Mutating a minibinder against a Streptomyces Ig-like domain protein

The target was a bacterial Ig-like domain-containing protein from Streptomyces.

Target sequence: MATPTITLVTVSPQPASSGQSVTLTATVIPLGVGTPTGDVTFVVTGGPTLTGTLSGGTTSVTVPSLSVGAHAVLANYNGDANFSPSTGANVILVVQSATTTSVSSAPDPSTLGASVTFTATVTPVAPGTGVPTGTVTFIIGASGGGAFVQPLSGGVATLSLNTLGVGTHPVVALYNGDTGFLPSSGTDTQTVNAAA

Starting binder sequence: DIKLKLEKEIYVDIEKLLNDDEEVKKEIIKFIRDFVGDDVNEEKAKKIIEVFKKAIKENPFVLIMVVFSGGKYIMLEKDGDKAKISLYKEEQ

Computed backbone of the complex, before any changes:
């Protein structure tokens, strides 16, 4: 008669940020003497099926990044000659990652009529990883400015303007977010000097 | 594929279970032991309860399935503010 077991699956981190990998750990607890051996099969909704081999009654697998939302996890211990199979379940909760947005401009200062390039860089805040996508809205104040929506490519958006009047222009870059990454903003200033 | 037939189930209050209410514990022990028989003595039944309590405390979703001889299965799960314990037997 095989000894019954209980399988527990734990998830770390819980919740996980978008882009972050997740460790699933199965612990197989015997209802009797001895140490269970053999394999555990992990099934993740919207993700992979992975297999780990028990050592000392535990095993861990790493799940690569999953979409934002809830993902069911089953850990199926397949048993061995002395220990019966068992199943445990859990959930992986994946949340959007926070971001930071920085903005800079060049040349600064510039001369009236010269082209100025604004650059926004959007990065995830740890433990989040990956490359934000979507758009940035550049808001350039004072004469000759406006609001301009630019796409991110490789986490970077750019805008070039040659329309700014003489003076100081406040600059805001607003990252509009995507399915995995929360919005954020950054500020800068641009100074335009009169022509010689 | 294994087909399972639900034989019986009970619901118990999670708050009472986590606070070690003696009547709730005795109810669960009897419920399990009446079904599984000699494979589970009182000590093993208490261990199942303690593992389940720990899982409820630590996890947002809990489902545990334990397999016994004779095609008997026990499922333990969190269901809102209740704990659900279900007894299944393999269909012949």
């Amino acid at each position: 008669m095989a000894t019954p077991t209980i399988t527990l699956v734990t998830v770390s981190p819980q919740p996980a940020s978008s882009g972050q990998s997740v460790t699933l750990t199965a612990t197989v607890i015997p209802l009797g003497v001895g140490t269970p051996t053999g394999d555990v099969t992990f099934v993740v909704t919207g993700g992979p099926t992975l297999t780990g081999t028990l050592s000392g009654g535990t095993t861990s697998v790493t799940v690569p990044s999953l979409s934002v939302g809830a993902h069911a996890v089953l850990a199926n211990y397949n048993g061995d000659a002395n220990f019966s199979p068992s199943t445990g379940a859990n959930v992986i909760l994946v949340v959007q990652s926070a971001t930071t947005t920085s903005v800079s401009s060049a040349p600064d200062p510039s001369t009236l009529g010269a082209s100025v390039t604004f650059t926004a860089t959007v990065t995830p805040v740890a433990p989040g990883t990956g490359v934000p996508t979507g758009t940035v809205t550049f808001i350039i104040g004072a004469s000759g400015g406006g609001a301009f929506v630019q796409p991110l490519s490789g986490g970077v958006a750019t805008l070039s303007l040659n329309t700014l009047g003489v003076g100081t222009h406040p600059v805001v870059a607003l990252y509009n977010g995507d399915t995995g990454f929360l919005p954020s903003s950054g500020t800068d200033t641009q100074t335009v000097n009169a022509a010689a | 594929d294994i087909k399972l037939k639900l034989e019986k189930e009970i619901y118990v209050d999670i708050e009472k279970l986590l606070n070690d209410d003696e009547e709730v514990k005795k109810e669960i022990i009897k419920f399990i032991r009446d079904f599984v028989g000699d494979d589970v003595n009182e000590e093993k039944a208490k261990k199942i309860i303690e593992v389940f309590k720990k899982a409820i405390k630590e996890n947002p979703f809990v489902l545990i399935m334990v397999v016994f001889s004779g095609g008997k299965y026990i499922m333990l799960e969190k269901d809102g503010d209740k704990a659900k314990i279900s007894l299944y037997k393999e269909e012949q």

All structures and binding outcomes here came from prediction, not measurement.

The first mutant changed P to V at position 60, I to R at 64 and F to Y at 68. On the target, the original side chains touched V91, I6 and L8, and P4, respectively. The result was a large predicted loss. The binder shifted, R64 left target I6 and L8, and binder L63 lost its backbone hydrogen bond to target A89. A charge probably suited that hydrophobic patch poorly, although no mutation was tested alone.

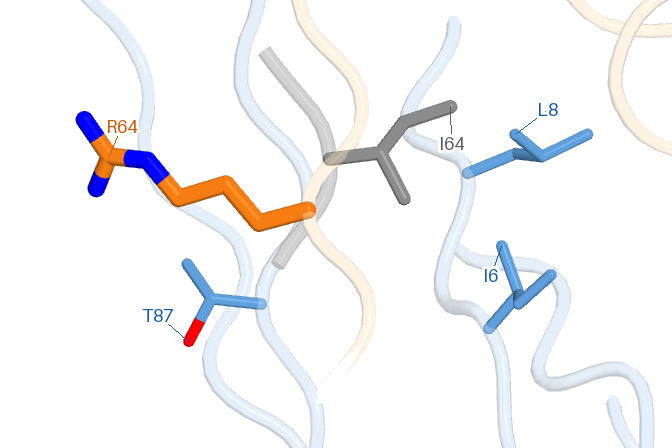
I to R at position 64 near target I6, L8 and T87, with the old side chain gray, the new one orange and target residues blue. Only one of the repeated predictions is pictured each time, with dashes for its possible hydrogen bonds; some don't hold up in repeat predictions, and the text doesn't count them.

The next mutant changed D to N at position 39, K to R at 47 and F to D at 68. Binder D39 grazed target M1, helical K47 touched target L31 and hydrogen-bonded to the P30 backbone, and F68 covered target P4. A much weaker binder was expected. No reliable pose emerged, perhaps partly because aspartate could not replace a ring against proline.

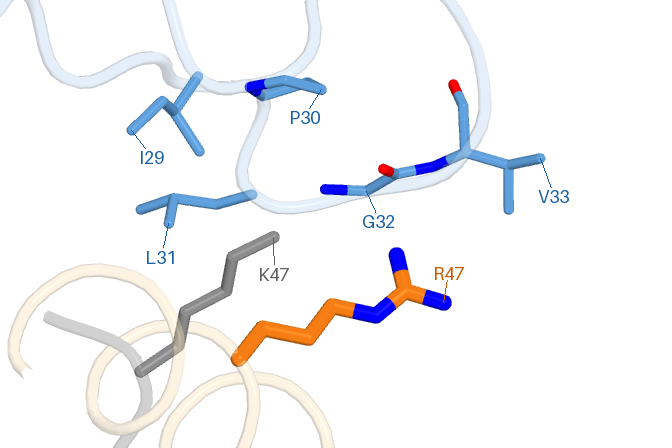
K to R at position 47, with target I29 through V33.

Another combined V to I at position 51, I to Q at 64 and M to N at 65. Binder V51, in helix 3, met target I6, L8 and I29; in strand 2, I64 met target I6 and L8, and M65 paired with target T87. The predicted loss was large. Most contacts survived, but Q64 no longer reached target I6, suggesting poorer burial of the hydrophobic patch.

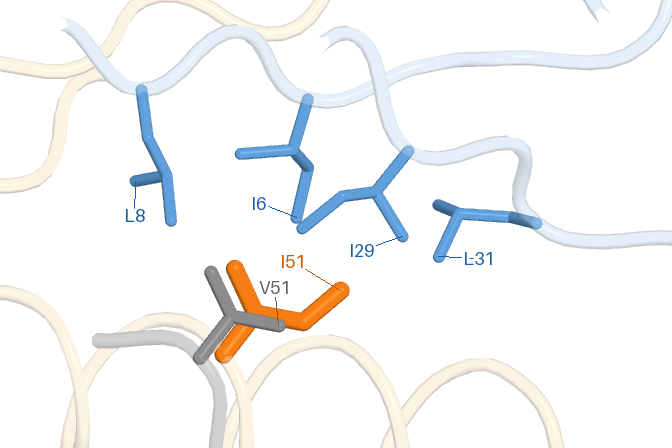
V to I at position 51, with target I6, L8, I29 and L31.

K to L at position 47, V to L at 51 and M to H at 65 came next. The old helix residues contacted target P30, L31, I6, L8 and I29, while the methionine lay against target T87. This mutant was expected to bind far more weakly. It could not be placed confidently, so contacts offered no explanation.

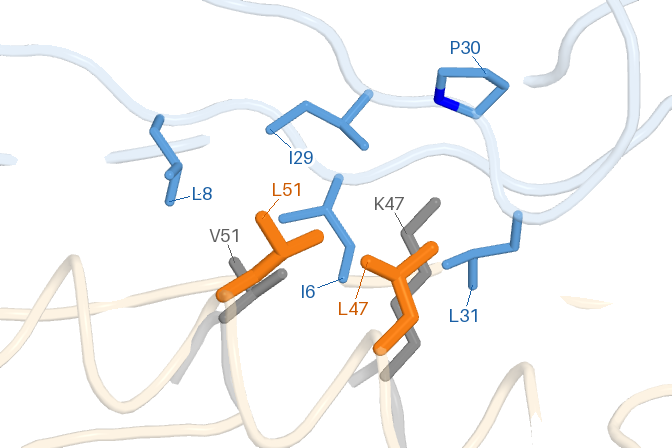
V to L at position 51 and K to L at 47, with target I6, L8 and I29 through L31.

Along strand 2, a mutant changed L to S at position 63, M to T at 65 and V to L at 67. Binder L63 and M65 rested on target A89 and T87, and V67 skimmed target P4, S84 and P85. A weaker binder was predicted. The backbone hydrogen bonds held and L67 reached target P85, but packing against A89 and T87 disappeared. The smaller polar side chains probably covered the target strand less well.

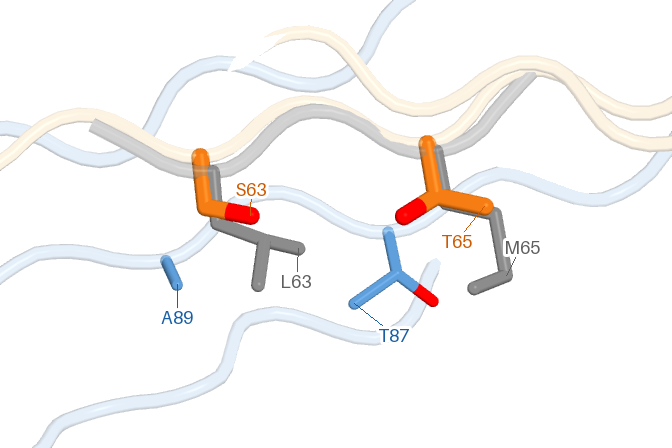
L to S at position 63 and M to T at 65, with target T87 and A89.

V to L at position 67 was then combined with K to I at 47 and L to H at 63. The valine lay loosely near target P85, the lysine contacted target P30 and L31, and the leucine paired with target A89. This brought a large predicted loss. Binder I47 could not hydrogen-bond to target P30, although H63 retained its contacts and L67 again reached target P85. The missing bond or the more polar histidine may have contributed.

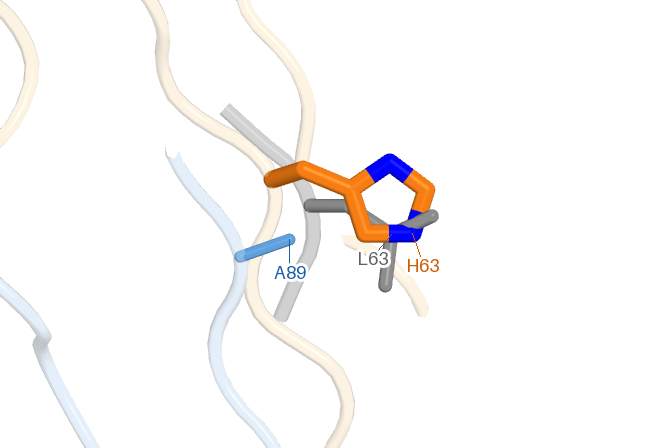
L to H at position 63, with target A89.

The following mutant changed K to P at position 47, V to Q at 51 and L to K at 63. These positions had touched target P30 and L31, the patch around L8, and A89, respectively. Predicted binding fell sharply, and no dependable pose was found. Proline may have disturbed the helix, and glutamine was probably a poor match for nonpolar neighbors.

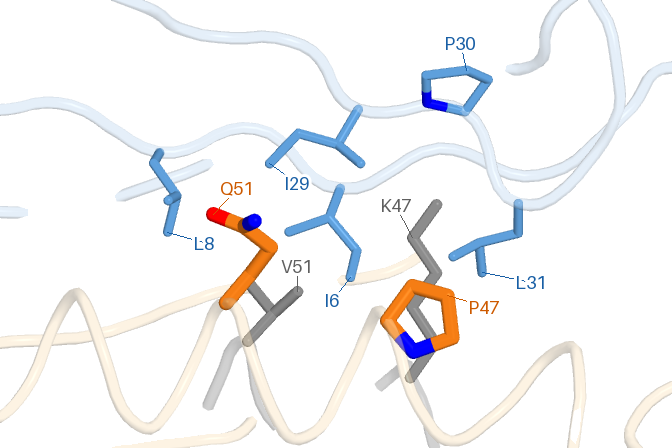
V to Q at position 51 and K to P at 47, with target I6, L8 and I29 through L31.

Next were K to E at position 47, F to M at 68 and S to L at 69, replacing residues that met target P30 and L31, P4, and M1, respectively. The mutant was expected to be a much weaker binder. Its placement was too uncertain to reveal why.

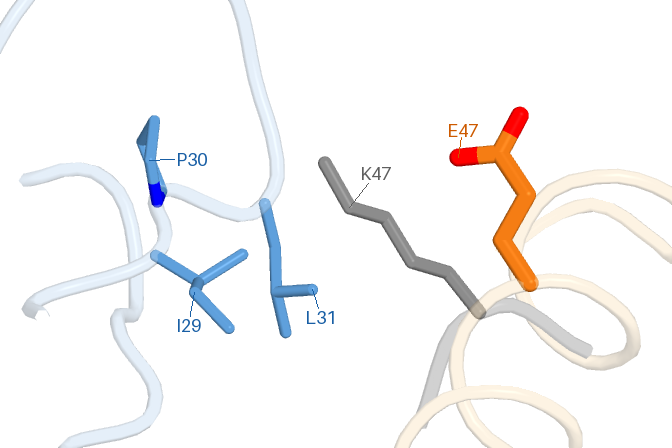
K to E at position 47, overlaid on the working design's pose, with target I29, P30 and L31.

Another mutant changed F to N at position 61, V to M at 62 and V to H at 67. In the binder's loop, F61 touched target A89, N90 and V91, and V62 grazed A89; binder V67 skimmed target P4, S84 and P85. The outcome was a predicted gain, and this became the working design. Binder M62 now reached target L8, N61 kept only target V91, and H67 remained peripheral. The longer side chain at 62 plausibly helped, even though binder I64 lost target L8 and K47 lost its bond to target P30.

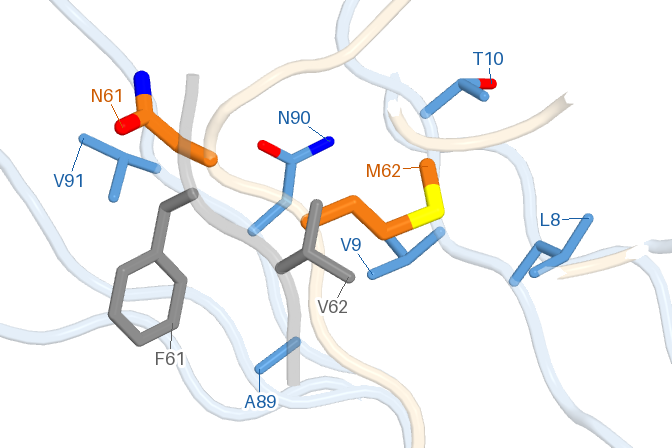
F to N at position 61 and V to M at 62, with target L8 through T10 and A89 through V91.

On that background came A to W at position 55, F to E at 68 and S to N at 69. Helical A55 just reached target L8, while F68 and S69 touched target P4 and M1. A large predicted loss followed, without a trustworthy pose. Tryptophan may have crowded the interface, or glutamate may have been unsuitable against target P4.

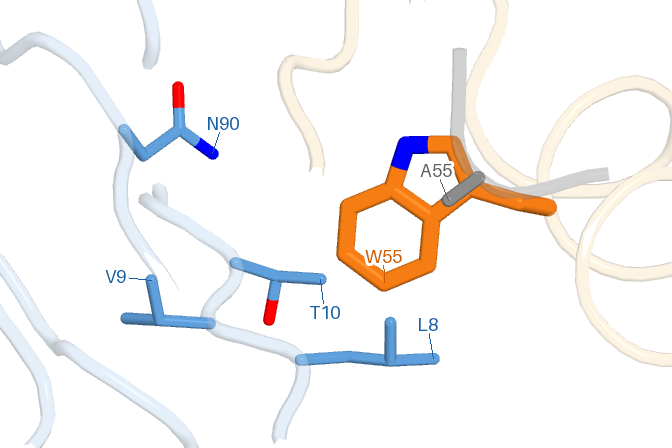
A to W at position 55, with target L8, V9, T10 and N90.

The next mutations were L to I at position 63, H to F at 67 and S to F at 69. Binder L63 paired with target A89, H67 brushed target P4, S84 and P85, and S69 met target M1. A far weaker binder was expected. The pose moved, with F67 on target I6, F69 on target P4 and I63 making no stable contact. The new rings may have drawn the strand away from its pairing with A89.

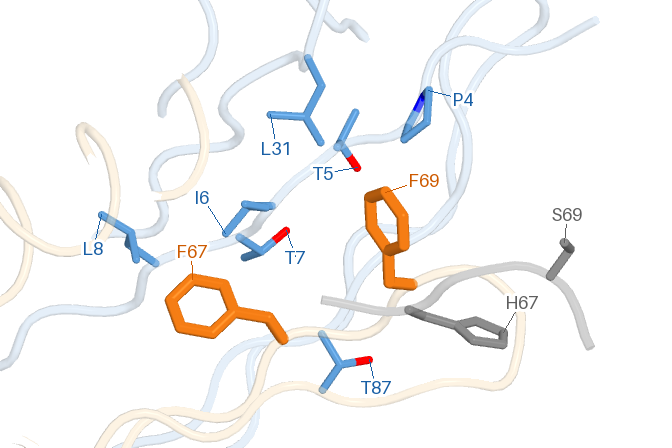
H to F at position 67 and S to F at 69, with the old binder overlaid on the new pose, near target P4 through L8.

I to Q at position 48, M to P at 62 and H to Y at 67 followed. Binder I48 sat against target I6 and L31, M62 against target L8, and H67 loosely by target P85. The predicted loss was again large, and the pose was unresolved. Glutamine could have weakened hydrophobic packing, and proline could have distorted the loop.

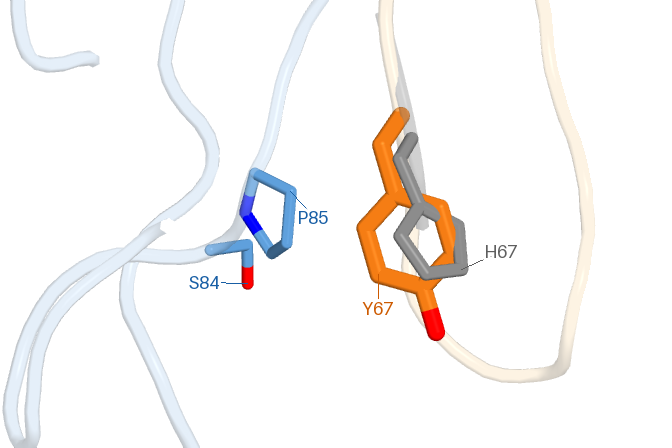
H to Y at position 67, overlaid on the working design's pose, with target S84 and P85.

A further mutant changed I to F at position 48, V to I at 51 and I to S at 64. Each old residue touched target I6, with I48 also on target L31 and V51 on target L8 and I29. Binding was predicted to be much weaker. Both enlarged residues kept their partners, while S64 traded packing for hydrogen bonds to the target backbone at T7 and T87. Binder M62 also lost target L8. The added polar bonds apparently did not compensate for the altered packing.

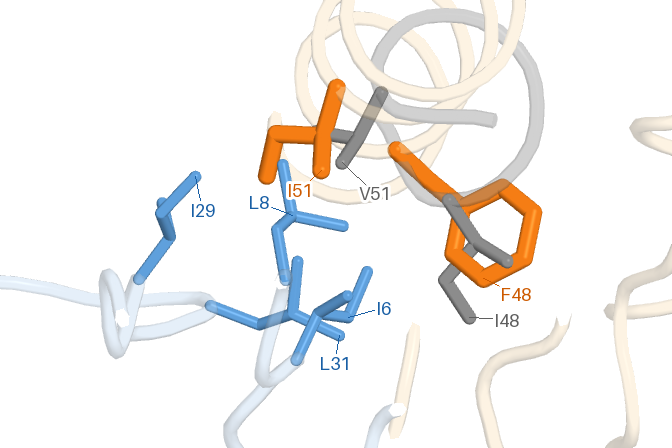
V to I at position 51 and I to F at 48, with target I6, L8, I29 and L31.

Then came D to E at position 39, K to N at 44 and F to Y at 68. Binder D39 grazed target M1, K44 leaned on target L31, and F68 covered target P4. This gave a large predicted loss. Y68 stayed on target P4, which E39 only brushed, and N44 nearly lost target L31. Shortening residue 44 may have mattered, but these modest changes did not explain the size of the drop.

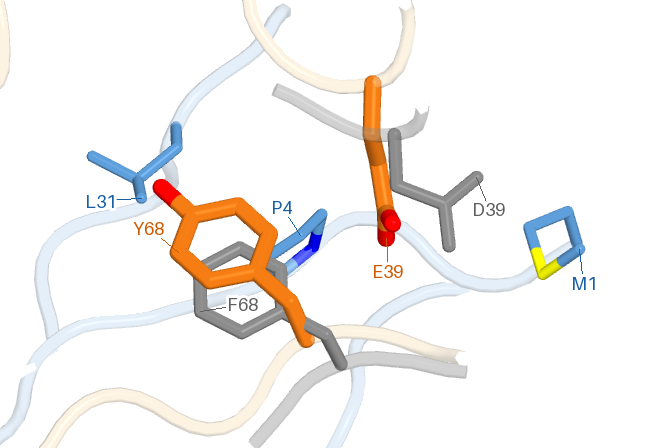
F to Y at position 68 and D to E at 39, with target M1, P4 and L31.

Another mutant changed M to Q at position 62, L to V at 63 and Y to R at 73. Binder M62 touched target L8, L63 paired with target A89, and Y73, in strand 3, had no persistent target contact. It was expected to be a stronger binder and became the working design. Q62 stayed on target L8 and added hydrogen bonds to the target backbone at V9 and A89. V63 preserved the pairing, R73 made no stable contact, and binder A55 and H67 settled onto target L8 and P85. Glutamine's combination of reach and hydrogen bonding was a plausible cause, though it was not isolated.

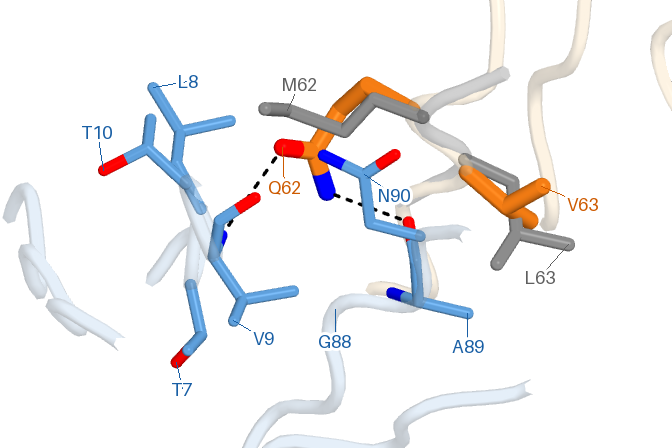
M to Q at position 62 and L to V at 63, with target T7 through T10 and G88 through N90.

That design was the best overall, a large predicted gain over the start with a confidently modelled interface. It carried forward N61, Q62, V63, H67 and R73.

Final binder sequence: DIKLKLEKEIYVDIEKLLNDDEEVKKEIIKFIRDFVGDDVNEEKAKKIIEVFKKAIKENPNQVIMVHFSGGKRIMLEKDGDKAKISLYKEEQ

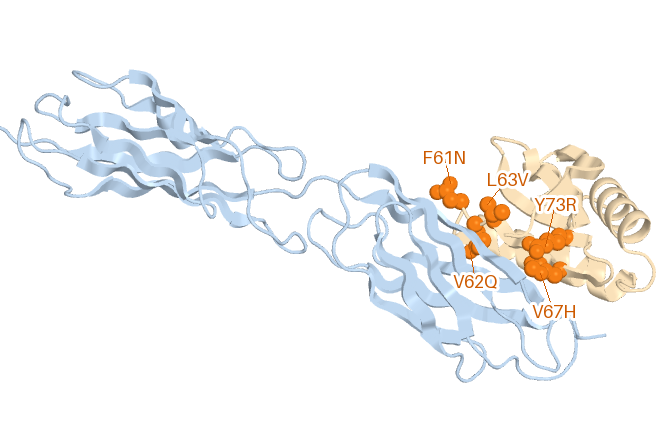
The final complex, with the target pale blue, the binder pale orange and side chains that differ from the start as orange spheres.

Overall, the predictions favored nonpolar cover for target I6, L8, I29 and L31, supplied by binder I48, V51, a small A55 and I64, with the long side chains of K44 and K47 beside target L31. They also favored backbone pairing of binder positions 63 and 65 with target A89 and T87, using valine or leucine at 63 and methionine at 65, and phenylalanine at 68 against target P4. Both gains involved a long side chain at binder position 62 reaching target L8, and in the best design it also bonded to the target backbone.

The predictions disfavored mutants with polar residues at 48, 51 or 64, extra bulk at 48, 51 or 55, proline at 47 or 62, phenylalanines at 67 and 69, or any tested replacement of K47 or F68. Because mutations always came in groups, each single-position preference remained an inference.